Editing an antibody against a bacterial DUF2188 domain-containing protein

The binder, an antibody Fv, covers one face of a helix and the neighbouring strands and loops of a bacterial DUF2188 domain-containing protein. This surface is rich in glutamate, aspartate and lysine. All structures here are computer models, and their effects on binding are predicted rather than measured.

Target sequence: MSLDKYHLSKKGENWQLKKEGNQRATETFEGTKSDAIKESSAHLKKGEGASLRIHKTDGKIQEERTYPRSKDPKSSKG

Starting antibody: VH: EVQLQQSGAELVRPGALVKLSCKASGFTSTSYILHWVKQRPEQGLELIGWIRTSDGYTIYDPKFQDKASITADTSSNTAYLQLSSLTSEDTAVYYCARRRRGALYYWGQGTTLTVSS VL: DIKMTQSPSSMSASLGESVTITCKASRDVYDLLSWYQQKPWKSPKTLIYYANKLADGVPSRFSGSGSGQDYSLTISSLESDDTATYYCLQGWSSPFTFGSGTKLELK

A model of the two together, with the target as the first chain:
């Protein structure tokens, strides 16, 4: 019932999207933080519901976003 | 300048195995996602699969699951595509491409593989 | 797998005209849609990423638009150098999938 928790953080020269509790990155992004946020947002809209914590380069949390469960065309969610 | 340099053309016999290479140079990051793309003569582009070089994680299109093996050697900054049990259907140009901004943003020059008896 | 339906499969157009090529995805791809130009015997070249952003070095007479499942590439002020095959690619869900291509010839 709780939303899956994800973190977007800088890893070396890249940005990394990682599900809390997993060792393996969900996605890695060669690009800017803005690019990584856009792509992470798109990825997390797949419909299982998620929260995303976006980190500053120093590791501190800058921002949190919530992505609700799917609104796909067959959903009756209003 | 950034570059993906692919290995030279190959002429091989049916049933053989071939290993194609793609060397990255000039890029700031050595951690990236590299795709392999097939194009048969007069045909469109088909994605074979990709590798994430940081941990070796790979994804294949199901059509290539039993045909292709993608690896990378981080010490040489080179990715590889191995194709097995070659048939005439494998005659194609093979491209490597580096993912950036959600796209196949940087492309190698292509390697022509000809499978002929 | 996400199916990309690209149309038309081929077209002819005159210098100076504008043309529009379309790609329809079987599901929302959330603007992770890119366009490529490929000339004979050459590697594809990235034109557009994130549905509407120009790649480095691409002239502004190329433009991308659309959202959700429906995306378009518009080429204005056609030049003879625009004779090529154009592909879309969805980059949202692996395996990424190409459209079937649109062959453009200038008359």
């Amino acid at each position: 019932m709780s939303l899956d928790k994800y973190h977007l953080s800088k890893k070396g020269e890249n940005w990394q999207l990682k599900k809390e509790g997993n060792q393996r990155a969900t996605e890695t992004f060669e690009g800017t933080k803005s690019d990584a946020i856009k792509e992470s947002s798109a990825h997390l809209k797949k419909g299982e519901g998620a929260s995303l914590r976006i980190h500053k380069t120093d590791g501190k949390i800058q921002e949190e976003r919530t992505y609700p469960r799917s609104k796909d065309p067959k959903s009756s969610k209003g | 300048e950034v570059q993906l340099q692919q290995s030279g053309a190959e002429l091989v016999r049916p049933g053989a195995l071939v290993k194609l290479s793609c060397k990255a140079s000039g890029f700031t990051s050595t951690s990236y996602i590299l795709h392999w793309v097939k194009q048969r003569p007069e045909q469109g582009l088909e994605l074979i699969g990709w590798i994430r070089t940081s941990d070796g994680y790979t994804i294949y299109d199901p059509k290539f699951q039993d045909k292709a093996s993608i690896t990378a050697d981080t010490s040489s900054n080179t990715a590889y595509l191995q194709l097995s049990s070659l048939t005439s259907e494998d005659t194609a140009v093979y491209y490597c491409a580096r993912r950036r901004r959600g796209a196949l943003y940087y492309w190698g020059q292509g390697t022509t593989l000809t499978v002929s008896s | 797998d996400i199916k990309m339906t690209q149309s038309p499969s081929s077209m002819s157009a005159s210098l100076g005209e504008s043309v529009t090529i379309t790609c329809k995805a079987s599901r929302d791809v959330y603007d992770l849609l890119s366009w490529y130009q490929q000339k004979p015997w050459k590697s594809p070249k990235t034109l557009i990423y994130y549905a509407n952003k120009l790649a480095d070095g691409v002239p502004s007479r190329f433009s991308g638009s659309g959202s959700g499942q429906d995306y378009s590439l518009t080429i204005s002020s056609l030049e003879s150098d625009d004779t090529a095959t154009y592909y879309c690619l969805q980059g949202w869900s692996s395996p990424f999938t190409f459209g079937s291509g649109t062959k453009l010839e200038l008359k």

Heavy and light chain residues carry the prefixes H: and L:, while target residues have none. Numbering is sequential along each chain. Every design is made from, and compared with, the reference: the best design so far, initially the starting antibody.

1. H:I33->T + H:Y57->R greatly reduces predicted binding. In the reference, H:I33 of CDR-H1 grazes T28, and H:Y57 of CDR-H2 lies against R24. An arginine beside R24 could be repelled, but the design has no reliable placement on the target in which to check this.

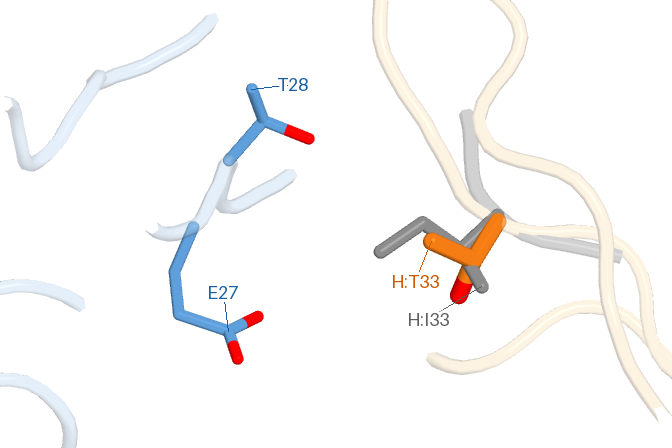
H:I33->T near E27 and T28, overlaid on the reference pose, with the old side chain gray, the new one orange and target residues blue. These views use one predicted model apiece and draw its polar contacts as dashes; the text counts only contacts that most of the models share.

2. With H:Y57->R + H:G102->R, predicted binding is sharply reduced. H:R57 rests against R24 and K77, both positive like itself. In CDR-H3, H:R102 gains a salt bridge to E27 and a hydrogen bond to the G78 backbone, but only packs against E39, to which glycine made a backbone hydrogen bond. Either edit could be responsible.

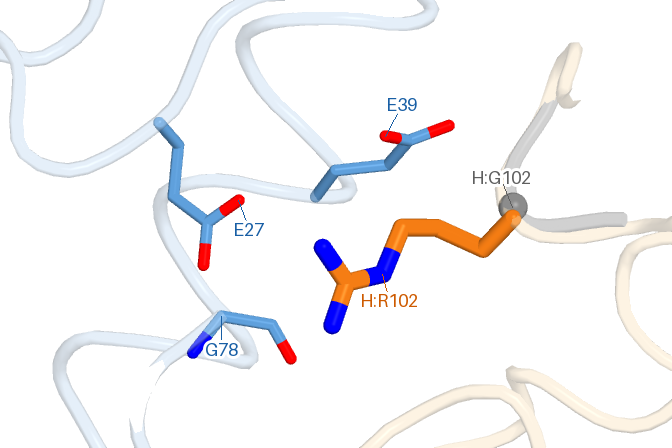
H:G102->R with E27, E39 and G78.

3. L:W92->A + L:S93->Q, both in CDR-L3, improves predicted binding and becomes the reference. The tryptophan lay against A42 and K46 and hydrogen-bonded to the A42 backbone; alanine instead makes a backbone hydrogen bond to K46. L:Q93 only brushes K46, S76 and G78, while L:Y30 gains packing against K46. Less bulk may let the light chain settle against the helix, though the edits are not tested separately.

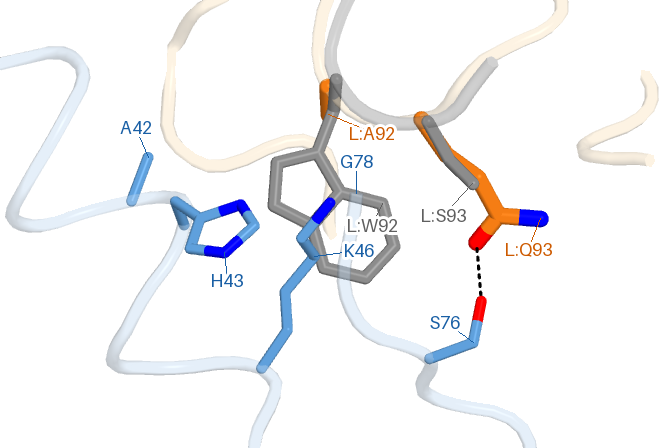
L:W92->A + L:S93->Q with A42, H43, K46, S76 and G78.

4. For H:S31->W + L:Y30->E, predicted binding is greatly reduced, and no dependable complex emerges. H:S31 makes a backbone hydrogen bond to N14, and L:Y30 of CDR-L1 covers A42, K45 and K46. Glutamate might complement those lysines, but it gives up the ring's broad packing surface. The bulky tryptophan may also contribute to the loss.

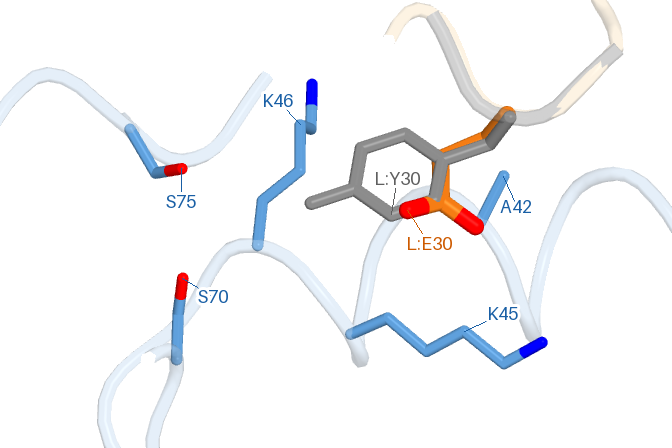
L:Y30->E overlaid on the reference pose, near A42, K45, K46, S70 and S75.

5. H:Y57->K alone reduces predicted binding. The tyrosine's packing against R24 is lost, the lysine finds no lasting partner, and the antibody shifts. In this setting, a flexible positive side chain appears to be a poor substitute for the ring.

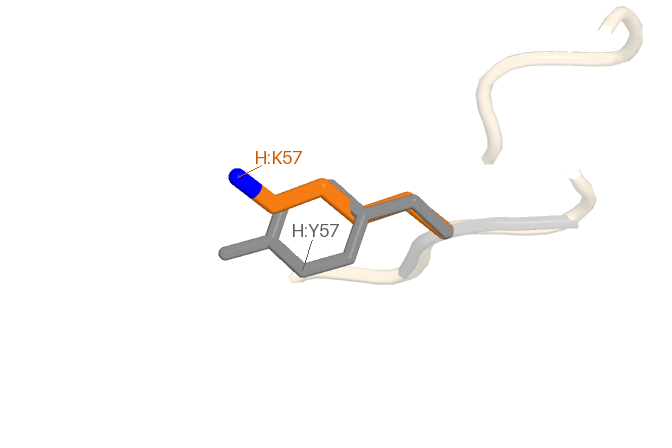
H:Y57->K, with the old binder overlaid on the new pose.

6. H:S31->L leaves predicted binding essentially unchanged, so the reference stays. Leucine keeps the hydrogen bond to N14, which uses the binder's backbone and so does not need serine. A new contact between L:R27 and D72 brings no clear benefit.

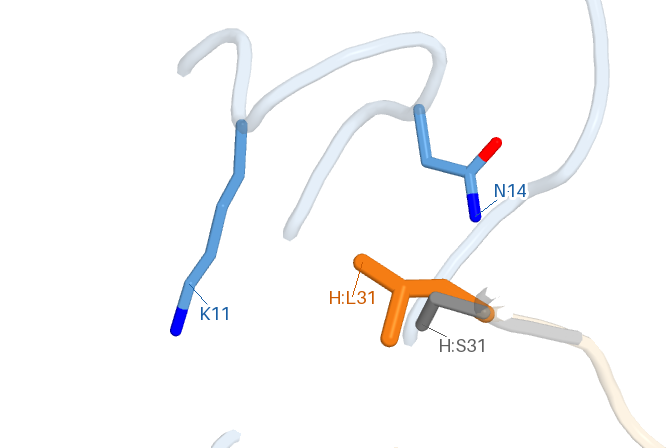
H:S31->L with K11 and N14.

7. With H:G102->T, predicted binding is reduced. Threonine packs against E30, but the backbone hydrogen bond to E39 disappears. In CDR-H2, H:R52 also loses its hydrogen bond to the A25 backbone and its packing on T28, and H:Y57 leaves R24. Glycine may allow a close fit that a branched side chain disturbs.

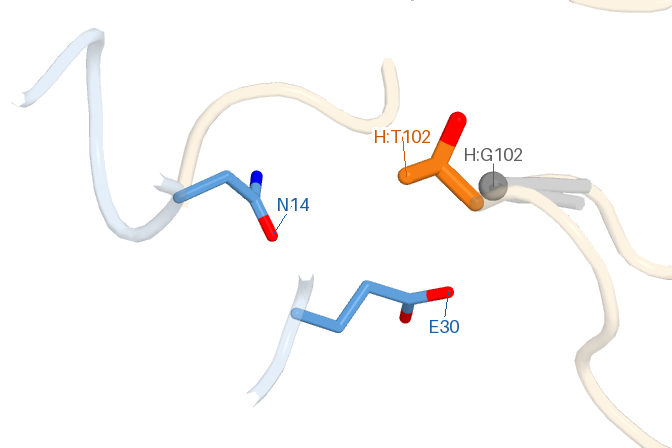
H:G102->T near N14 and E30, with the old binder overlaid on the new pose.

8. H:Y32->R + H:Y57->H + H:R98->K + L:D31->Y greatly reduces predicted binding. The edits remove the salt bridge from L:D31 to K38, and alter the packing on R24, the salt bridge from H:R98 to E30, and the light touch of H:Y32 on N14 and E30. The resulting model is too uncertain to show which matters.

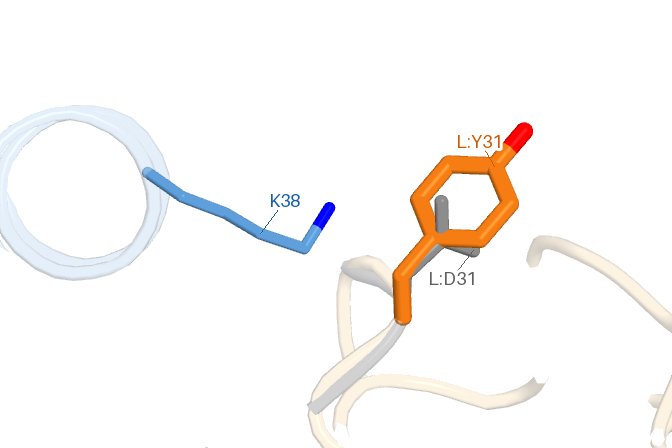
L:D31->Y near K38, overlaid on the reference pose.

9. For H:I33->V + H:R98->N + H:R101->K + L:Y50->R, predicted binding is much reduced. The antibody sits differently, losing the salt bridges from H:R98 to E30 and from H:R101 to D35. H:V33 and H:N98 have no stable partners, and H:K101 makes a backbone hydrogen bond to E30. Position L:50 of CDR-L2 leaves D35, K38 and E39 on the helix for A25, T26 and E27. Its new salt bridge to E27 evidently does not compensate.

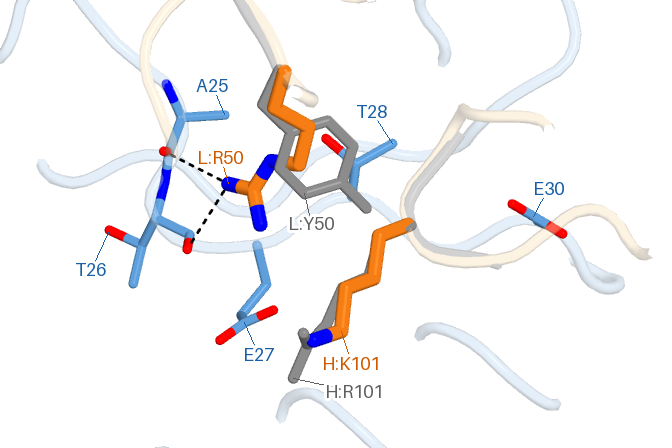
L:Y50->R + H:R101->K near A25, T26, E27, T28 and E30, with the old binder overlaid on the new pose.

10. H:S29->Y + L:Y30->L strongly reduces predicted binding and leaves the antibody's position uncertain. The small H:S29 packs against E13 and hydrogen-bonds to N14, where a ring may not fit. Leucine may also cover A42, K45 and K46 less well than tyrosine. As in design 4, the effect of replacing L:Y30 is not isolated.

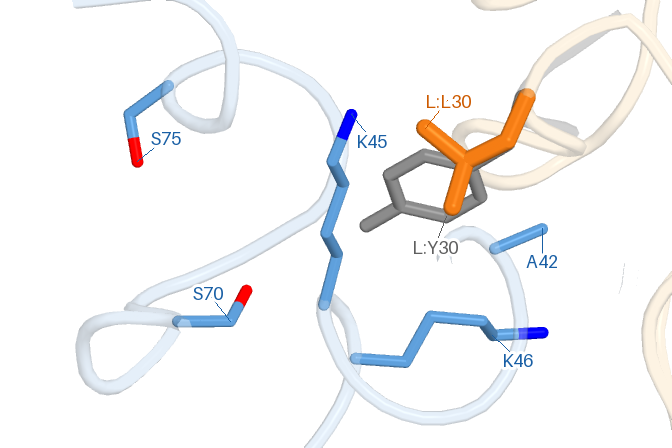
L:Y30->L with A42, K45, K46, S70 and S75.

11. With H:R99->H + L:Y50->E, predicted binding is again greatly reduced, and no credible pose results. Histidine, mostly neutral, is unlikely to preserve the salt bridge from H:R99 to E27. Glutamate puts negative charge near D35 and E39, where tyrosine both packed and made hydrogen bonds.

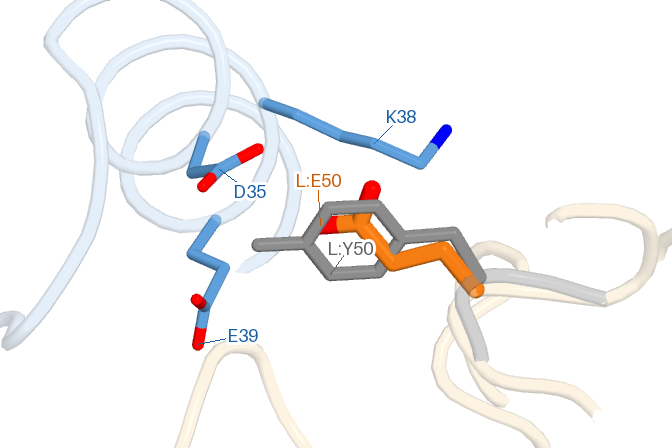
L:Y50->E overlaid on the reference pose, near D35, K38 and E39.

12. L:R27->T + L:Y50->Q reduces predicted binding. The antibody adopts another pose. L:R27 had packed against K74 and hydrogen-bonded to its backbone, whereas threonine holds no contact. Glutamine can form hydrogen bonds but has no ring to lay on the helix, and here it merely skims R24.

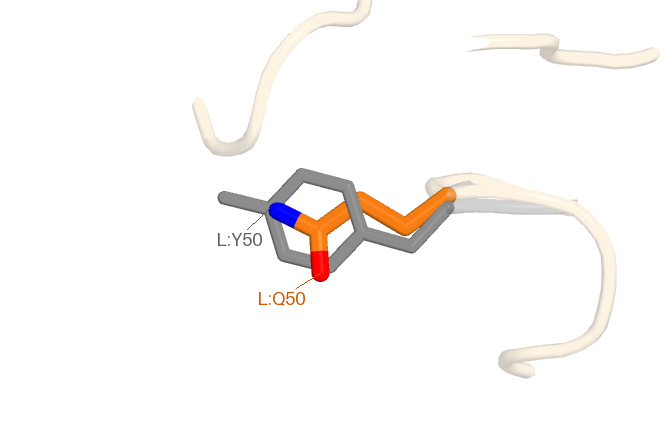
L:Y50->Q, with the old binder overlaid on the new pose.

13. For H:S29->T + H:Y32->F + H:Y57->N + H:R100->G, predicted binding is severely reduced. H:Y32 and H:R100 make only marginal contact in the reference, but H:S29 engages E13 and N14, and H:Y57 engages R24. Glycine could also loosen CDR-H3. Without a trustworthy pose, the cause remains open.

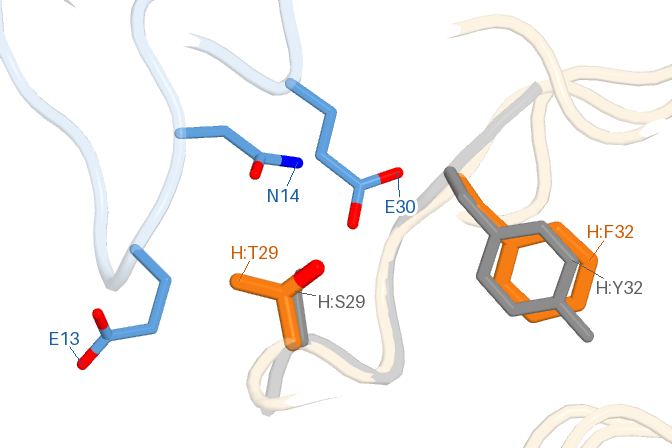
H:S29->T + H:Y32->F overlaid on the reference pose, near E13, N14 and E30.

14. L:Y50->R by itself greatly reduces predicted binding. The contacts with D35, K38 and E39 vanish, and in the altered pose arginine only grazes R24 and T28. Positive charge might seem suited to this acidic patch, but together with designs 9, 11 and 12, the result suggests that the site needs tyrosine's flat ring and hydrogen bonding.

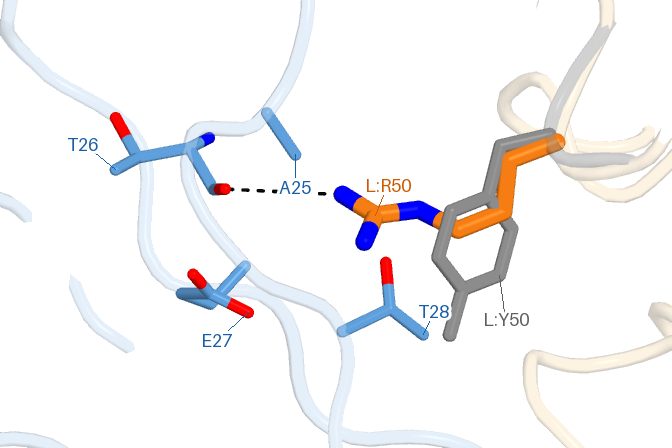
L:Y50->R near A25, T26, E27 and T28, with the old binder overlaid on the new pose.

15. With H:S31->V + H:I33->V + H:R98->K + L:R27->G, predicted binding is reduced. The heavy chain replacements preserve their respective contacts: the backbone hydrogen bond to N14, the slight touch on T28 and the salt bridge to E30. However, L:G27 no longer holds K74, and H:S29 loses its hydrogen bond to N14. These losses may account for the decline.

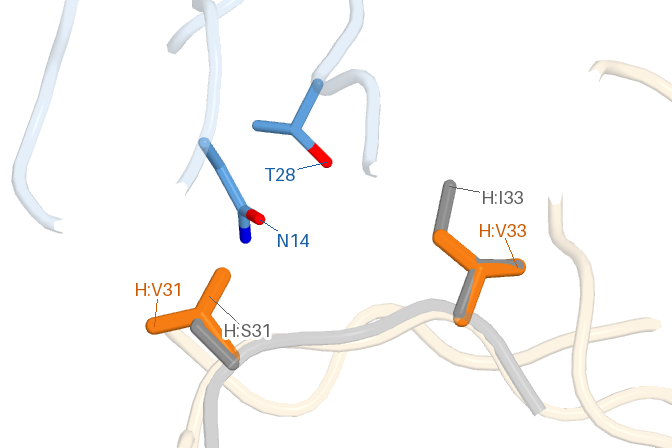
H:S31->V + H:I33->V with N14 and T28.

16. H:I33->D improves predicted binding and is carried into the reference. Like isoleucine, aspartate scarcely reaches T28, so its own contacts do not explain the gain. Elsewhere, H:R99 adds a salt bridge to E39, H:R52 packs against A25, and H:T28 packs against E13. The aspartate may act indirectly, perhaps by positioning the binder's arginines.

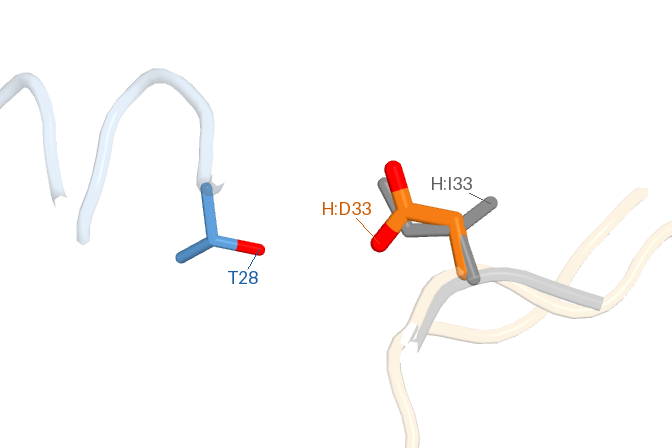
H:I33->D beside T28.

17. With H:Y57->K + H:R99->K + H:R100->Y + L:A92->V, predicted binding is improved, and this design becomes the reference. H:K99 keeps the salt bridges to E27 and E39, though not the packing on F29. H:Y100 rests on E30, which arginine only brushed. L:V92 packs against A42 and K46, with a backbone hydrogen bond to H43 replacing that to K46. H:D33 now lies near the like-charged E27, a possible cost.

Unlike in design 5, H:K57 stays against R24. H:D55 now engages R24 too, and its negative charge may make the lysine tolerable. No single edit can be credited with the gain.

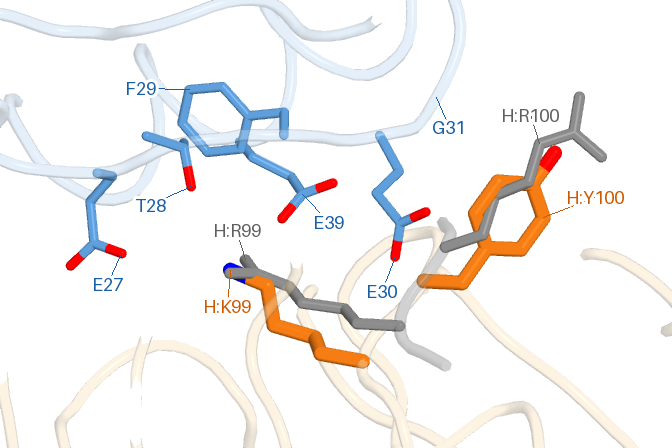
H:R99->K + H:R100->Y with E27, T28, F29, E30, G31 and E39.

Design 17 is the best overall, with a confidently modelled interface and predicted binding greatly improved over the start. It carries H:I33->D + H:Y57->K + H:R99->K + H:R100->Y + L:W92->V + L:S93->Q.

Final antibody: VH: EVQLQQSGAELVRPGALVKLSCKASGFTSTSYDLHWVKQRPEQGLELIGWIRTSDGKTIYDPKFQDKASITADTSSNTAYLQLSSLTSEDTAVYYCARKYRGALYYWGQGTTLTVSS VL: DIKMTQSPSSMSASLGESVTITCKASRDVYDLLSWYQQKPWKSPKTLIYYANKLADGVPSRFSGSGSGQDYSLTISSLESDDTATYYCLQGVQSPFTFGSGTKLELK

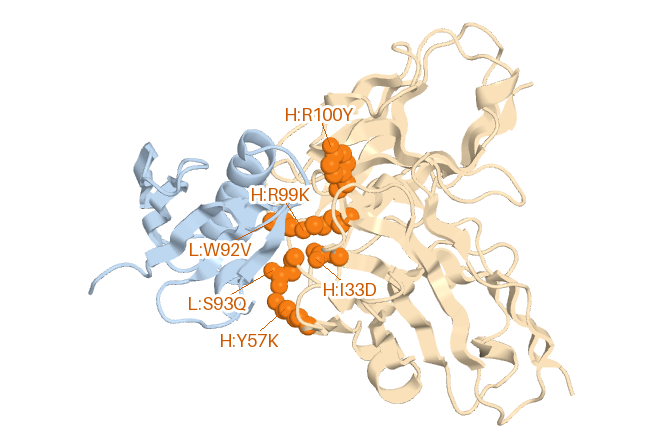
The final complex, with the target pale blue, the binder pale orange and side chains that differ from the start as orange spheres.

Against this target, the predictions favor positive side chains at H:98, H:99 and H:101, pairing with E30, E27/E39 and D35 respectively. Lysine can keep the salt bridges at H:98 and H:99. On the helix they favor tyrosine at L:50 above all, with tyrosine at L:30 and a compact residue at L:92 packing around A42 and K46. Glycine at H:102 preserves the hydrogen bond to E39, and aspartate is preferred to isoleucine at H:33.

Around the edges, the favored design keeps H:S29 at N14, H:R52 at A25 and T28, H:D55 paired with R24, and L:R27 at K74, while H:31 tolerates leucine. The predictions argue against replacing L:Y50, enlarging H:G102, or putting lysine at H:57 without accompanying changes. Added charge, even when it forms a salt bridge, is not expected to make up for lost packing on the helix.